The target was a glutaredoxin from Flavobacteriaceae. The binder was modelled against a site of β-strands and neighbouring loops, rich in arginine and lysine.

Target sequence: MRTLLLGIVMLITCGAGAQTNIVRIEAKEIPNRLAFYALNESEKDLDVKLTIKGSNFRQSRAKPRFVRVPASSKVHMKTVVVLRGKKPVYTYDLVVNDSLSNRALRKESTPIKIKPKKNIIVYIPENCSGCDSLSVELANGRYLFTEHNLIERPEIKEQLGRSFANRVNLDSLQTPIVNLGGRLFTKITNYEELLAELQKD

Starting 83-residue minibinder: QFDFDMDDLTDEQREILEKYGKKFRKLDGESDLDPRDGLIAFVLEYGGDDDEKEFKKAIKEKDEEKLDKVLDKLKDKYKKENQ

A model of the two together, with the target as the first chain:
Amino acid sequence: MRTLLLGIVMLITCGAGAQTNIVRIEAKEIPNRLAFYALNESEKDLDVKLTIKGSNFRQSRAKPRFVRVPASSKVHMKTVVVLRGKKPVYTYDLVVNDSLSNRALRKESTPIKIKPKKNIIVYIPENCSGCDSLSVELANGRYLFTEHNLIERPEIKEQLGRSFANRVNLDSLQTPIVNLGGRLFTKITNYEELLAELQKD
Amino acid sequence: QFDFDMDDLTDEQREILEKYGKKFRKLDGESDLDPRDGLIAFVLEYGGDDDEKEFKKAIKEKDEEKLDKVLDKLKDKYKKENQ
């Protein structure tokens, strides 16, 4: 009789919720439409199934399917058509997986760059030796960024020079200048260093 | 009512949907949507039940002439409502 109490203690508490909030849904308002995107801020590819329910909009009644959302990207999931003059009211269900075969997925997804938690602005001095490499990695990377060539944008160079009036000679600088969330860095020389600083609180 | 699932299509049927989705996206100017889903949403917005059925049938049959006719009808509705 006392052995039955030990069996109850062995209840598994692990469930489908073992993955935390690593995928978010963004809704973008477009005239007469609402576009839903899955945002994957994690470092691994995820398979996402989105189900939308509600009122004051139309959608296809097709069965929801898993969509591959690559690491650090967002993918358009579906668009609903809002009834004219109505406010859409909806709920959504989200299922996340990381092991599905390509057969279980929507045939294609087009990954979109995401906004970083700190805005990325890169300034390219005339004499920079490593800027081309950083620019290529940023262009191929996962985050939205802004780039200013200081030869092509002398007004920006003058503004930036005033920010450094006593510390940095922009005419002789051989490294990129990186602005992450309003902080200026002259010591970030490659993409790996930029990502490390981007991830800091 | 409108039961259209891209993943129930053959590769050839999806290619036609994608071709017309990309062609429509150039006309509409919206660039960050899936062009296939954007086209389906356009049909949902401006099509009646018969247009939706004809669109699905045209894709299923790979009938580009029928698809052109349905979409031209809906483009005319779009132009009249957005002048």

All structures and binding effects described here were computed, and only experiments could confirm them. Each candidate was made from the running best, initially the starting design, and compared with it. Mutations always refer to the binder.

Candidate 1 carried Asp5Glu in the N-terminal loop, where the aspartate rested against target Ala62. Predicted binding was essentially unchanged, and the mutation was not kept. Glu5 retained that contact and hydrogen-bonded to the backbone of target Lys63, so the longer acid appeared to fit without adding much.

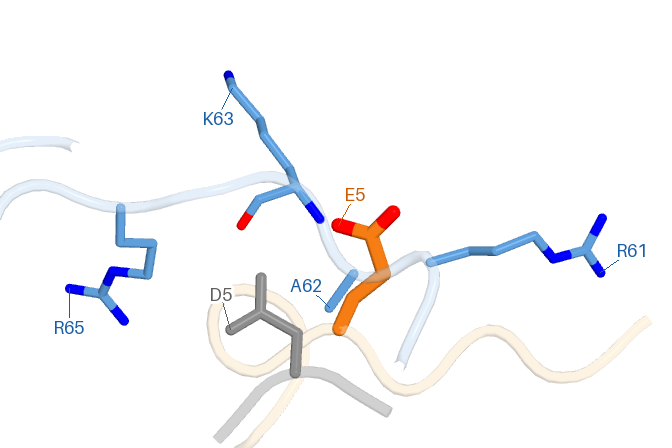
Asp5Glu beside target Ala62, Lys63 and Arg65, with the old side chain gray, the new one orange and target residues blue. Each close-up shows one of several predicted models, with close polar atoms joined by dashes; some don't hold up in repeat predictions, and the text doesn't count them.

Candidate 2 combined Phe4His and Glu81Tyr. The loop backbone at Phe4 had hydrogen-bonded to target Ser60, and Glu81 in helix 4 had formed a salt bridge with target Arg84. The pair underperformed in silico. No reliable binding mode emerged, leaving the loss of the charge pair as only one possible cause.

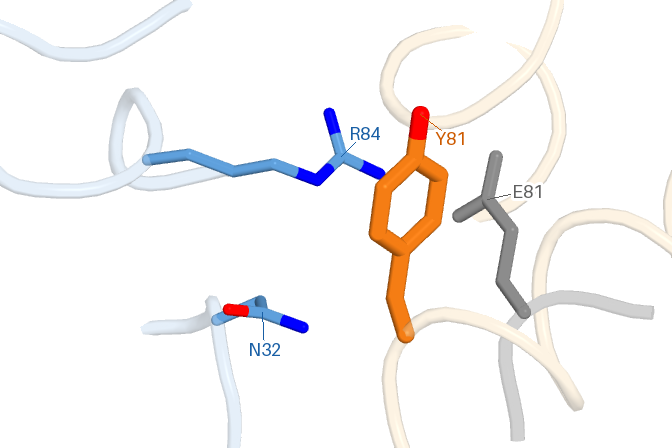
Glu81Tyr with target Asn32 and Arg84.

Candidate 3 introduced Leu33Ala and Gly38Glu. Loop residue Leu33 had lain against target Ile30 and His76, while Gly38 in helix 2 grazed target Arg33. Predicted binding was stronger, and this became the running best. Ala33 still met target His76, and Glu38 made little contact. Elsewhere, binder Asp32, Arg36 and Tyr46 gained contacts with target Ile112, Glu108 and Arg84, respectively. A smaller side chain may have let the loop settle, and an added acid may have suited the basic surface, but the effects were not separated.

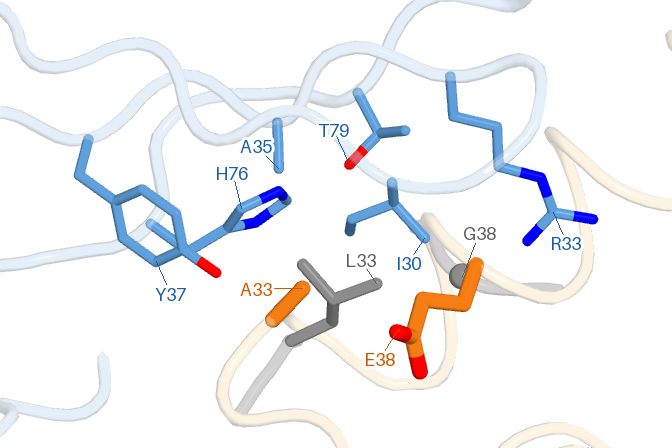
Leu33Ala and Gly38Glu with target Ile30, Arg33 and His76.

Candidate 4 paired Met6Gln with Leu44Met. Loop residue Met6 had scarcely reached target Lys107, whereas Leu44 in helix 2 packed against target Arg58, Gln59 and Val81. It outperformed the running best in silico, and both mutations were carried forward. Gln6 remained peripheral, and Met44 kept the same partners, including a backbone hydrogen bond to target Arg58. Binder Phe2 gained a backbone pairing with target Gln59, although polar contacts were lost elsewhere. The contacts did not clearly explain the gain.

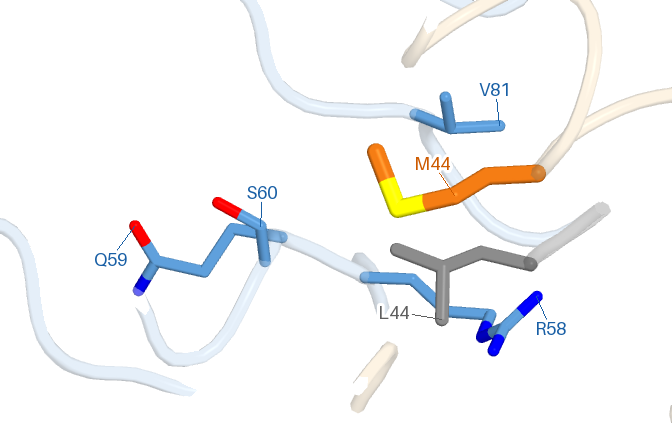
Leu44Met among target Arg58, Gln59 and Val81.

In candidate 5, Phe2Tyr altered a loop residue whose backbone paired with those of target Gln59 and Arg61. It was predicted to be tolerated, without benefit, and was not adopted. Tyr2 preserved the pairing, as might be expected of hydrogen bonds that do not involve the side chain.

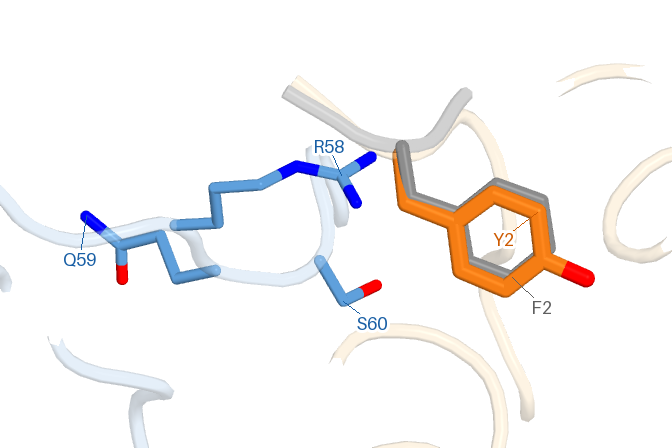
Phe2Tyr near target Arg58, Gln59 and Ser60.

Candidate 6 carried Met44Tyr and Glu81Tyr, replacing the methionine beside target Arg58, Gln59 and Val81 and the acid paired with target Arg84. Predicted binding was much weaker. The binder shifted, and neither tyrosine held a steady contact. A bulky ring may have fitted poorly at position 44, although the lost salt bridge could also have contributed.

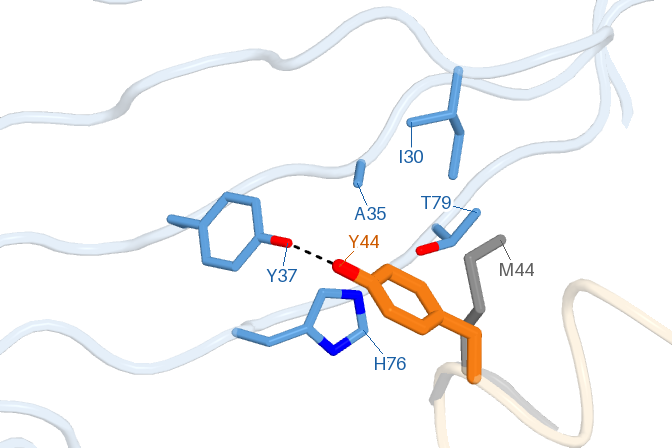
Met44Tyr with target Ile30, Tyr37 and His76, the old binder superimposed on the new pose.

Candidate 7 brought together Arg14Lys in helix 1 and Ala41Val in helix 2. Arg14 had only brushed target Lys107, while Ala41 sat against target Arg33. The combination was predicted to be severely damaging, and the binder could not be placed with confidence. Branched valine is bulkier than alanine and less suited to helices, which offered a plausible but untested explanation.

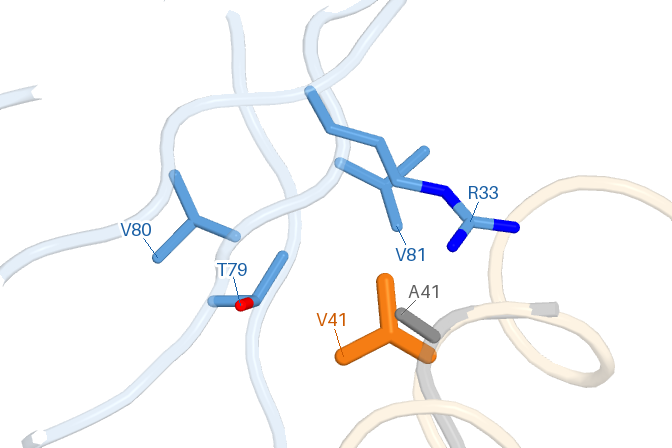
Ala41Val with target Arg33, Thr79 and Val81, the variant superimposed on the earlier pose.

Candidate 8 contained Arg36Ile and Met44Leu, both in helix 2. Arg36 had lain near the like-charged target Arg106, and Met44 against target Arg58, Gln59 and Val81. It underperformed in silico. Ile36 made no lasting contact and Leu44 kept the methionine's partners, but binder Phe2 lost its pairing with target Gln59. That pairing had arrived in candidate 4, hinting that methionine helped position the N-terminal loop.

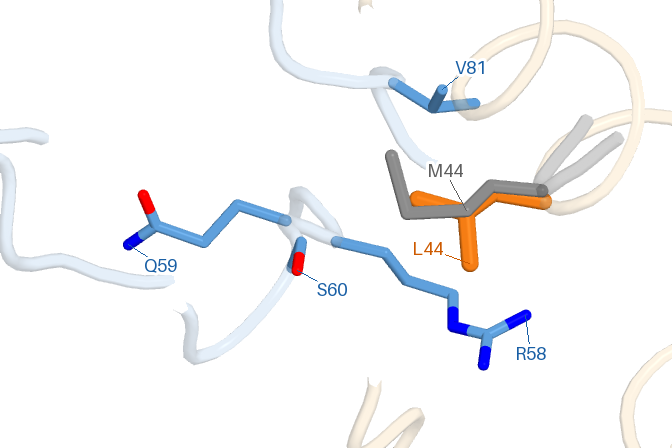
Met44Leu with target Arg58, Gln59 and Val81.

In candidate 9, Asp3Gly and Asp5Ala changed the N-terminal loop. Asp3 had hardly touched target Arg61, whereas Asp5 engaged target Ala62, the Lys63 backbone and, through a salt bridge, Arg65. Predicted binding became far weaker. Gly3 stayed marginal, and Ala5 kept only the packing against target Ala62. Loss of the carboxylate at position 5 was the likelier cause, though glycine may also have loosened the loop.

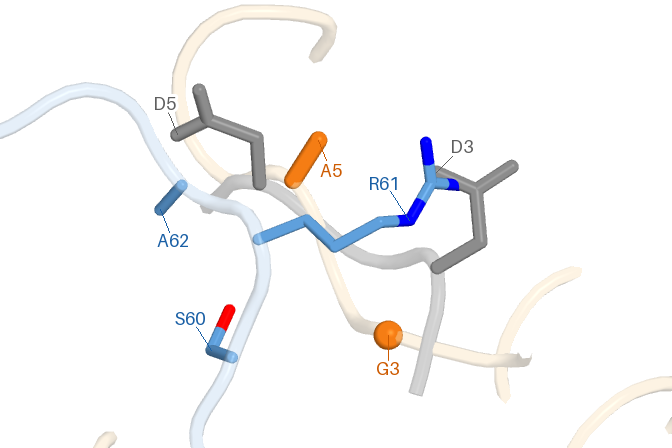
Asp5Ala and Asp3Gly with target Ser60, Arg61 and Ala62, the old binder overlaid on the new pose.

Candidate 10 applied Asp5Asn and Glu52Arg to the acids paired with target Arg65 and Arg58, respectively. In silico it underperformed by a wide margin. The binder adopted a different pose, with Asn5 grazing target Arg162 and Arg52, in helix 3, lacking a stable partner. Neutralizing one acid and reversing the other probably undermined the charge match with the original site.

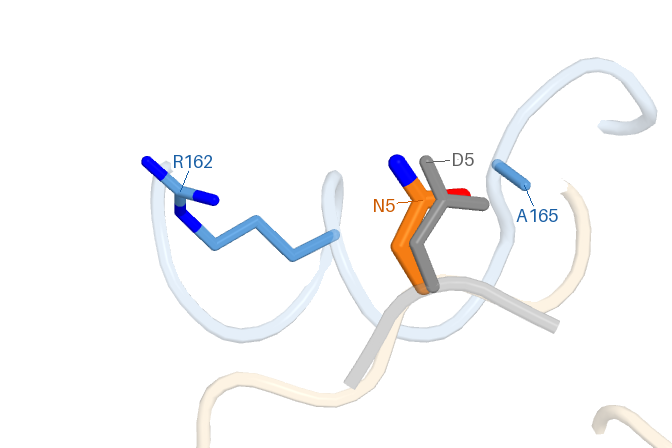
Asp5Asn near target Arg162 and Ala165, the old binder overlaid on the new pose.

Candidate 11 carried Gln6Asp and Ala33Leu, at loop positions that had skimmed target Arg106 and rested on target His76, respectively. Predicted binding was weaker. Asp6 found no steady partner, while Leu33 contacted target Tyr37 as well as His76. Together with candidate 3, this suggested a preference for a small residue at binder position 33, although neither candidate isolated it.

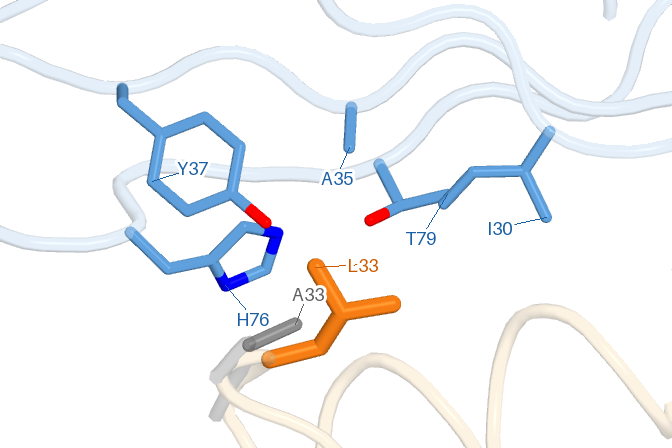
Ala33Leu with target Ile30, Tyr37 and His76.

Candidate 12 made the single mutation Glu45Arg in helix 2. The glutamate had hydrogen-bonded to target Asn32, formed a salt bridge with target Arg33 and touched target Val81. The change was predicted to be advantageous and entered the running best. Arg45 kept the hydrogen bond, packed against target Asn32, Val81 and Arg84, and made a backbone hydrogen bond to that arginine. The long side chain's packing and the added bond apparently outweighed both the lost salt bridge and the nearby positive charge.

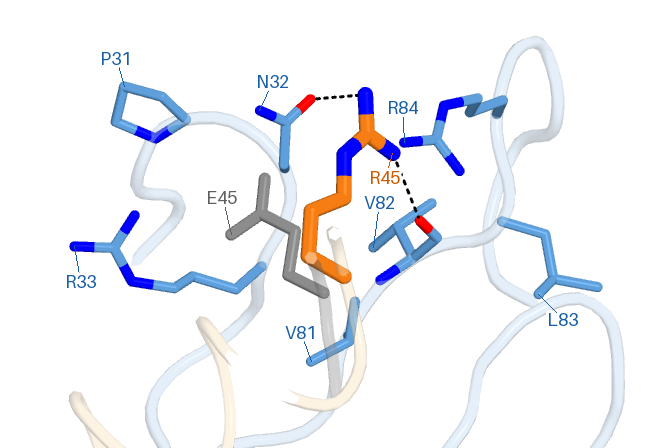
Glu45Arg among target Asn32, Arg33, Val81 and Arg84.

Candidate 13 changed adjacent loop residues through Asp32Trp and Ala33Ser. Asp32 had formed a salt bridge with target Lys28 and a hydrogen bond with target Tyr37, and Ala33 had contacted target His76. Much weaker binding was predicted. Ser33 retained its contact, but Trp32 lay against target Ile112 instead of the aspartate's partners. Hydrophobic bulk seemed a poor substitute for those polar interactions.

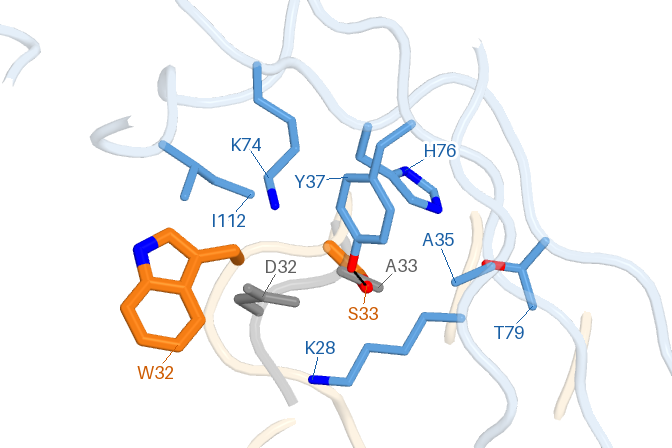
Asp32Trp and Ala33Ser with target Lys28, Tyr37, His76 and Ile112.

Candidate 14 combined Asp7Leu and Arg45Met. Loop residue Asp7 had paired with target Arg65, and Arg45 had engaged target Asn32, Val81 and Arg84. This design underperformed the running best in silico. Leu7 packed against target Arg65, Leu105 and Arg106, and Met45 against target Arg33 and Val81. Both positions had traded polar bonds for packing alone, which probably did not compensate.

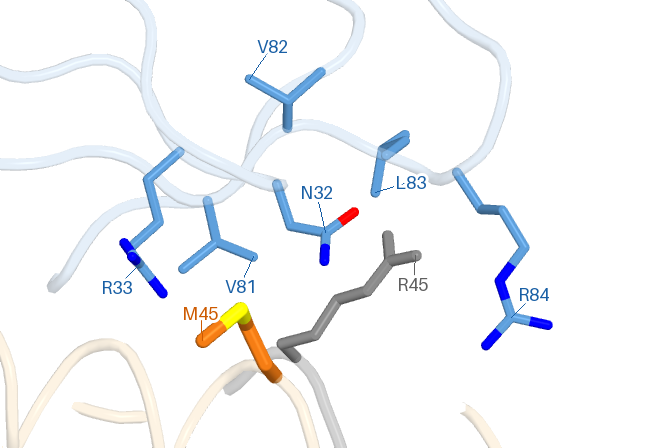
Arg45Met with target Asn32, Arg33, Val81 and Arg84.

In candidate 15, Met44Leu and Arg45Asp altered the helix 2 neighbours that shared target Val81 and reached target Arg58 and Arg84, respectively. The pair was predicted to be damaging. Asp45 formed salt bridges with target Arg33 and Arg84 but lacked the hydrogen bonds of Arg45, and Leu44 no longer packed against target Arg58. Reach and fit may have mattered more here than opposite charge.

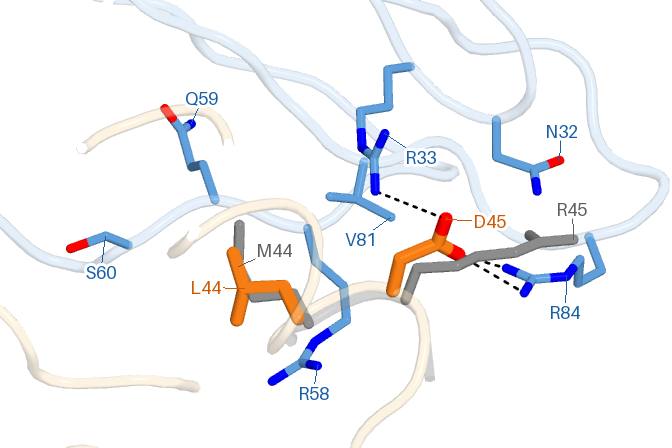
Arg45Asp and Met44Leu with target Arg33, Arg58, Val81 and Arg84.

Candidate 16 introduced Phe2Leu and Asp32Phe. Phe2 had paired with the backbone of target Arg61, and Asp32 had bonded to target Lys28 and Tyr37. Predicted binding weakened sharply. Leu2 maintained its pairing, whereas Phe32 contacted target Ile112, and binder Asp34 lost interactions with target His76 and Lys107. The resemblance to candidate 13 pointed to replacement of Asp32 as the likely cause.

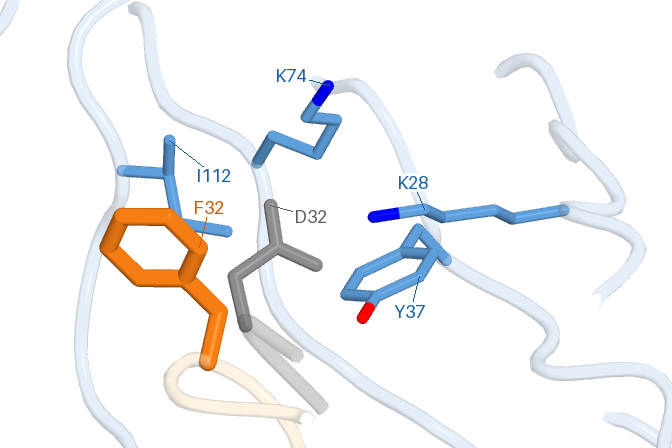
Asp32Phe with target Lys28, Tyr37 and Ile112.

Candidate 17 carried Tyr46Leu and Glu52Tyr. Tyr46 in helix 2 had lightly touched target Asn32 and Arg84, while Glu52 held the salt bridge to target Arg58. It underperformed heavily in silico. Neither new residue made a persistent contact, and binder Arg45 lost its hydrogen bonds. The missing acid may have been responsible, though Tyr46 could also have supported its neighbour.

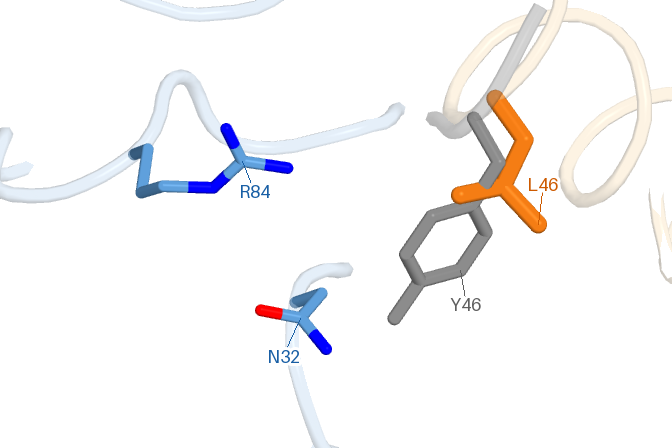
Tyr46Leu near target Asn32 and Arg84.

Candidate 18 shortened the helix 3 partner of target Arg58 through Glu52Asp. The mutation was predicted to be tolerated but brought no gain, and the running best stood. Asp52 kept the salt bridge, suggesting that charge mattered more than length at this position.

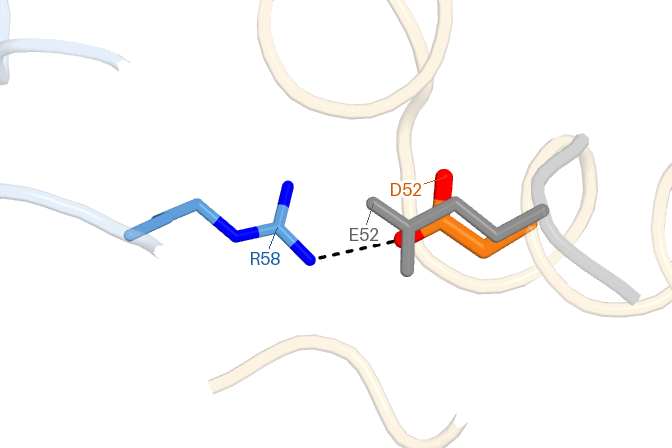
Glu52Asp beside target Arg58.

The best design overall was candidate 12, which carried Met6Gln, Leu33Ala, Gly38Glu, Leu44Met and Glu45Arg. Its predicted binding was far stronger than that of the starting design, and its interface was modelled with confidence.

Final sequence: QFDFDQDDLTDEQREILEKYGKKFRKLDGESDADPRDELIAFVMRYGGDDDEKEFKKAIKEKDEEKLDKVLDKLKDKYKKENQ

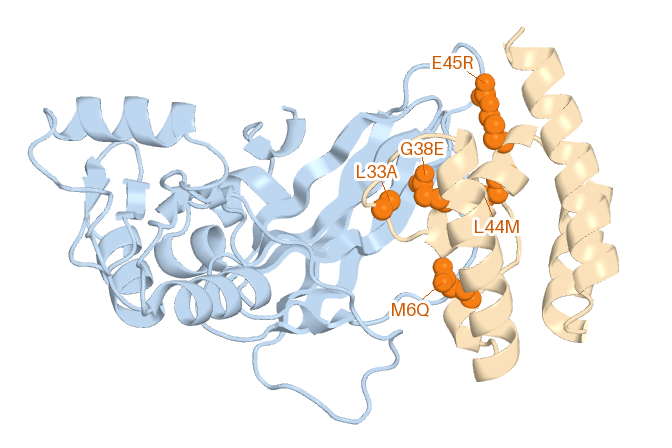
The final complex, with the target pale blue, the binder pale orange and side chains that differ from the start shown as orange spheres.

Taken together, the predictions favored a binder that met this basic site with well-placed acids. The best supported were Asp5 against target Arg65, Asp32 against target Lys28 and Tyr37, and Glu52 against target Arg58. Either acid served at positions 5 and 52. Every candidate that removed one of these three charges had much weaker predicted binding, although each also carried a second mutation. In the final model, binder Asp7 and Asp8 added salt bridges to target Arg65, binder Asp34 and Asp37 to target Lys107, and binder Glu38 and Glu81 to target Arg33 and Arg84, respectively.

Around target Val81, the predictions favored long, flexible side chains: methionine at binder position 44 and, despite the surrounding positive charge, arginine at 45, the only gain traced to a single mutation. Alanine appeared to suit binder position 33 against target His76, while position 2 acted through its backbone and accepted tyrosine. Judging from paired mutations, the changes to avoid in the binder were loss of the principal acids, aromatic rings at 32, 44, 52 or 81, and added bulk at 33 or 41.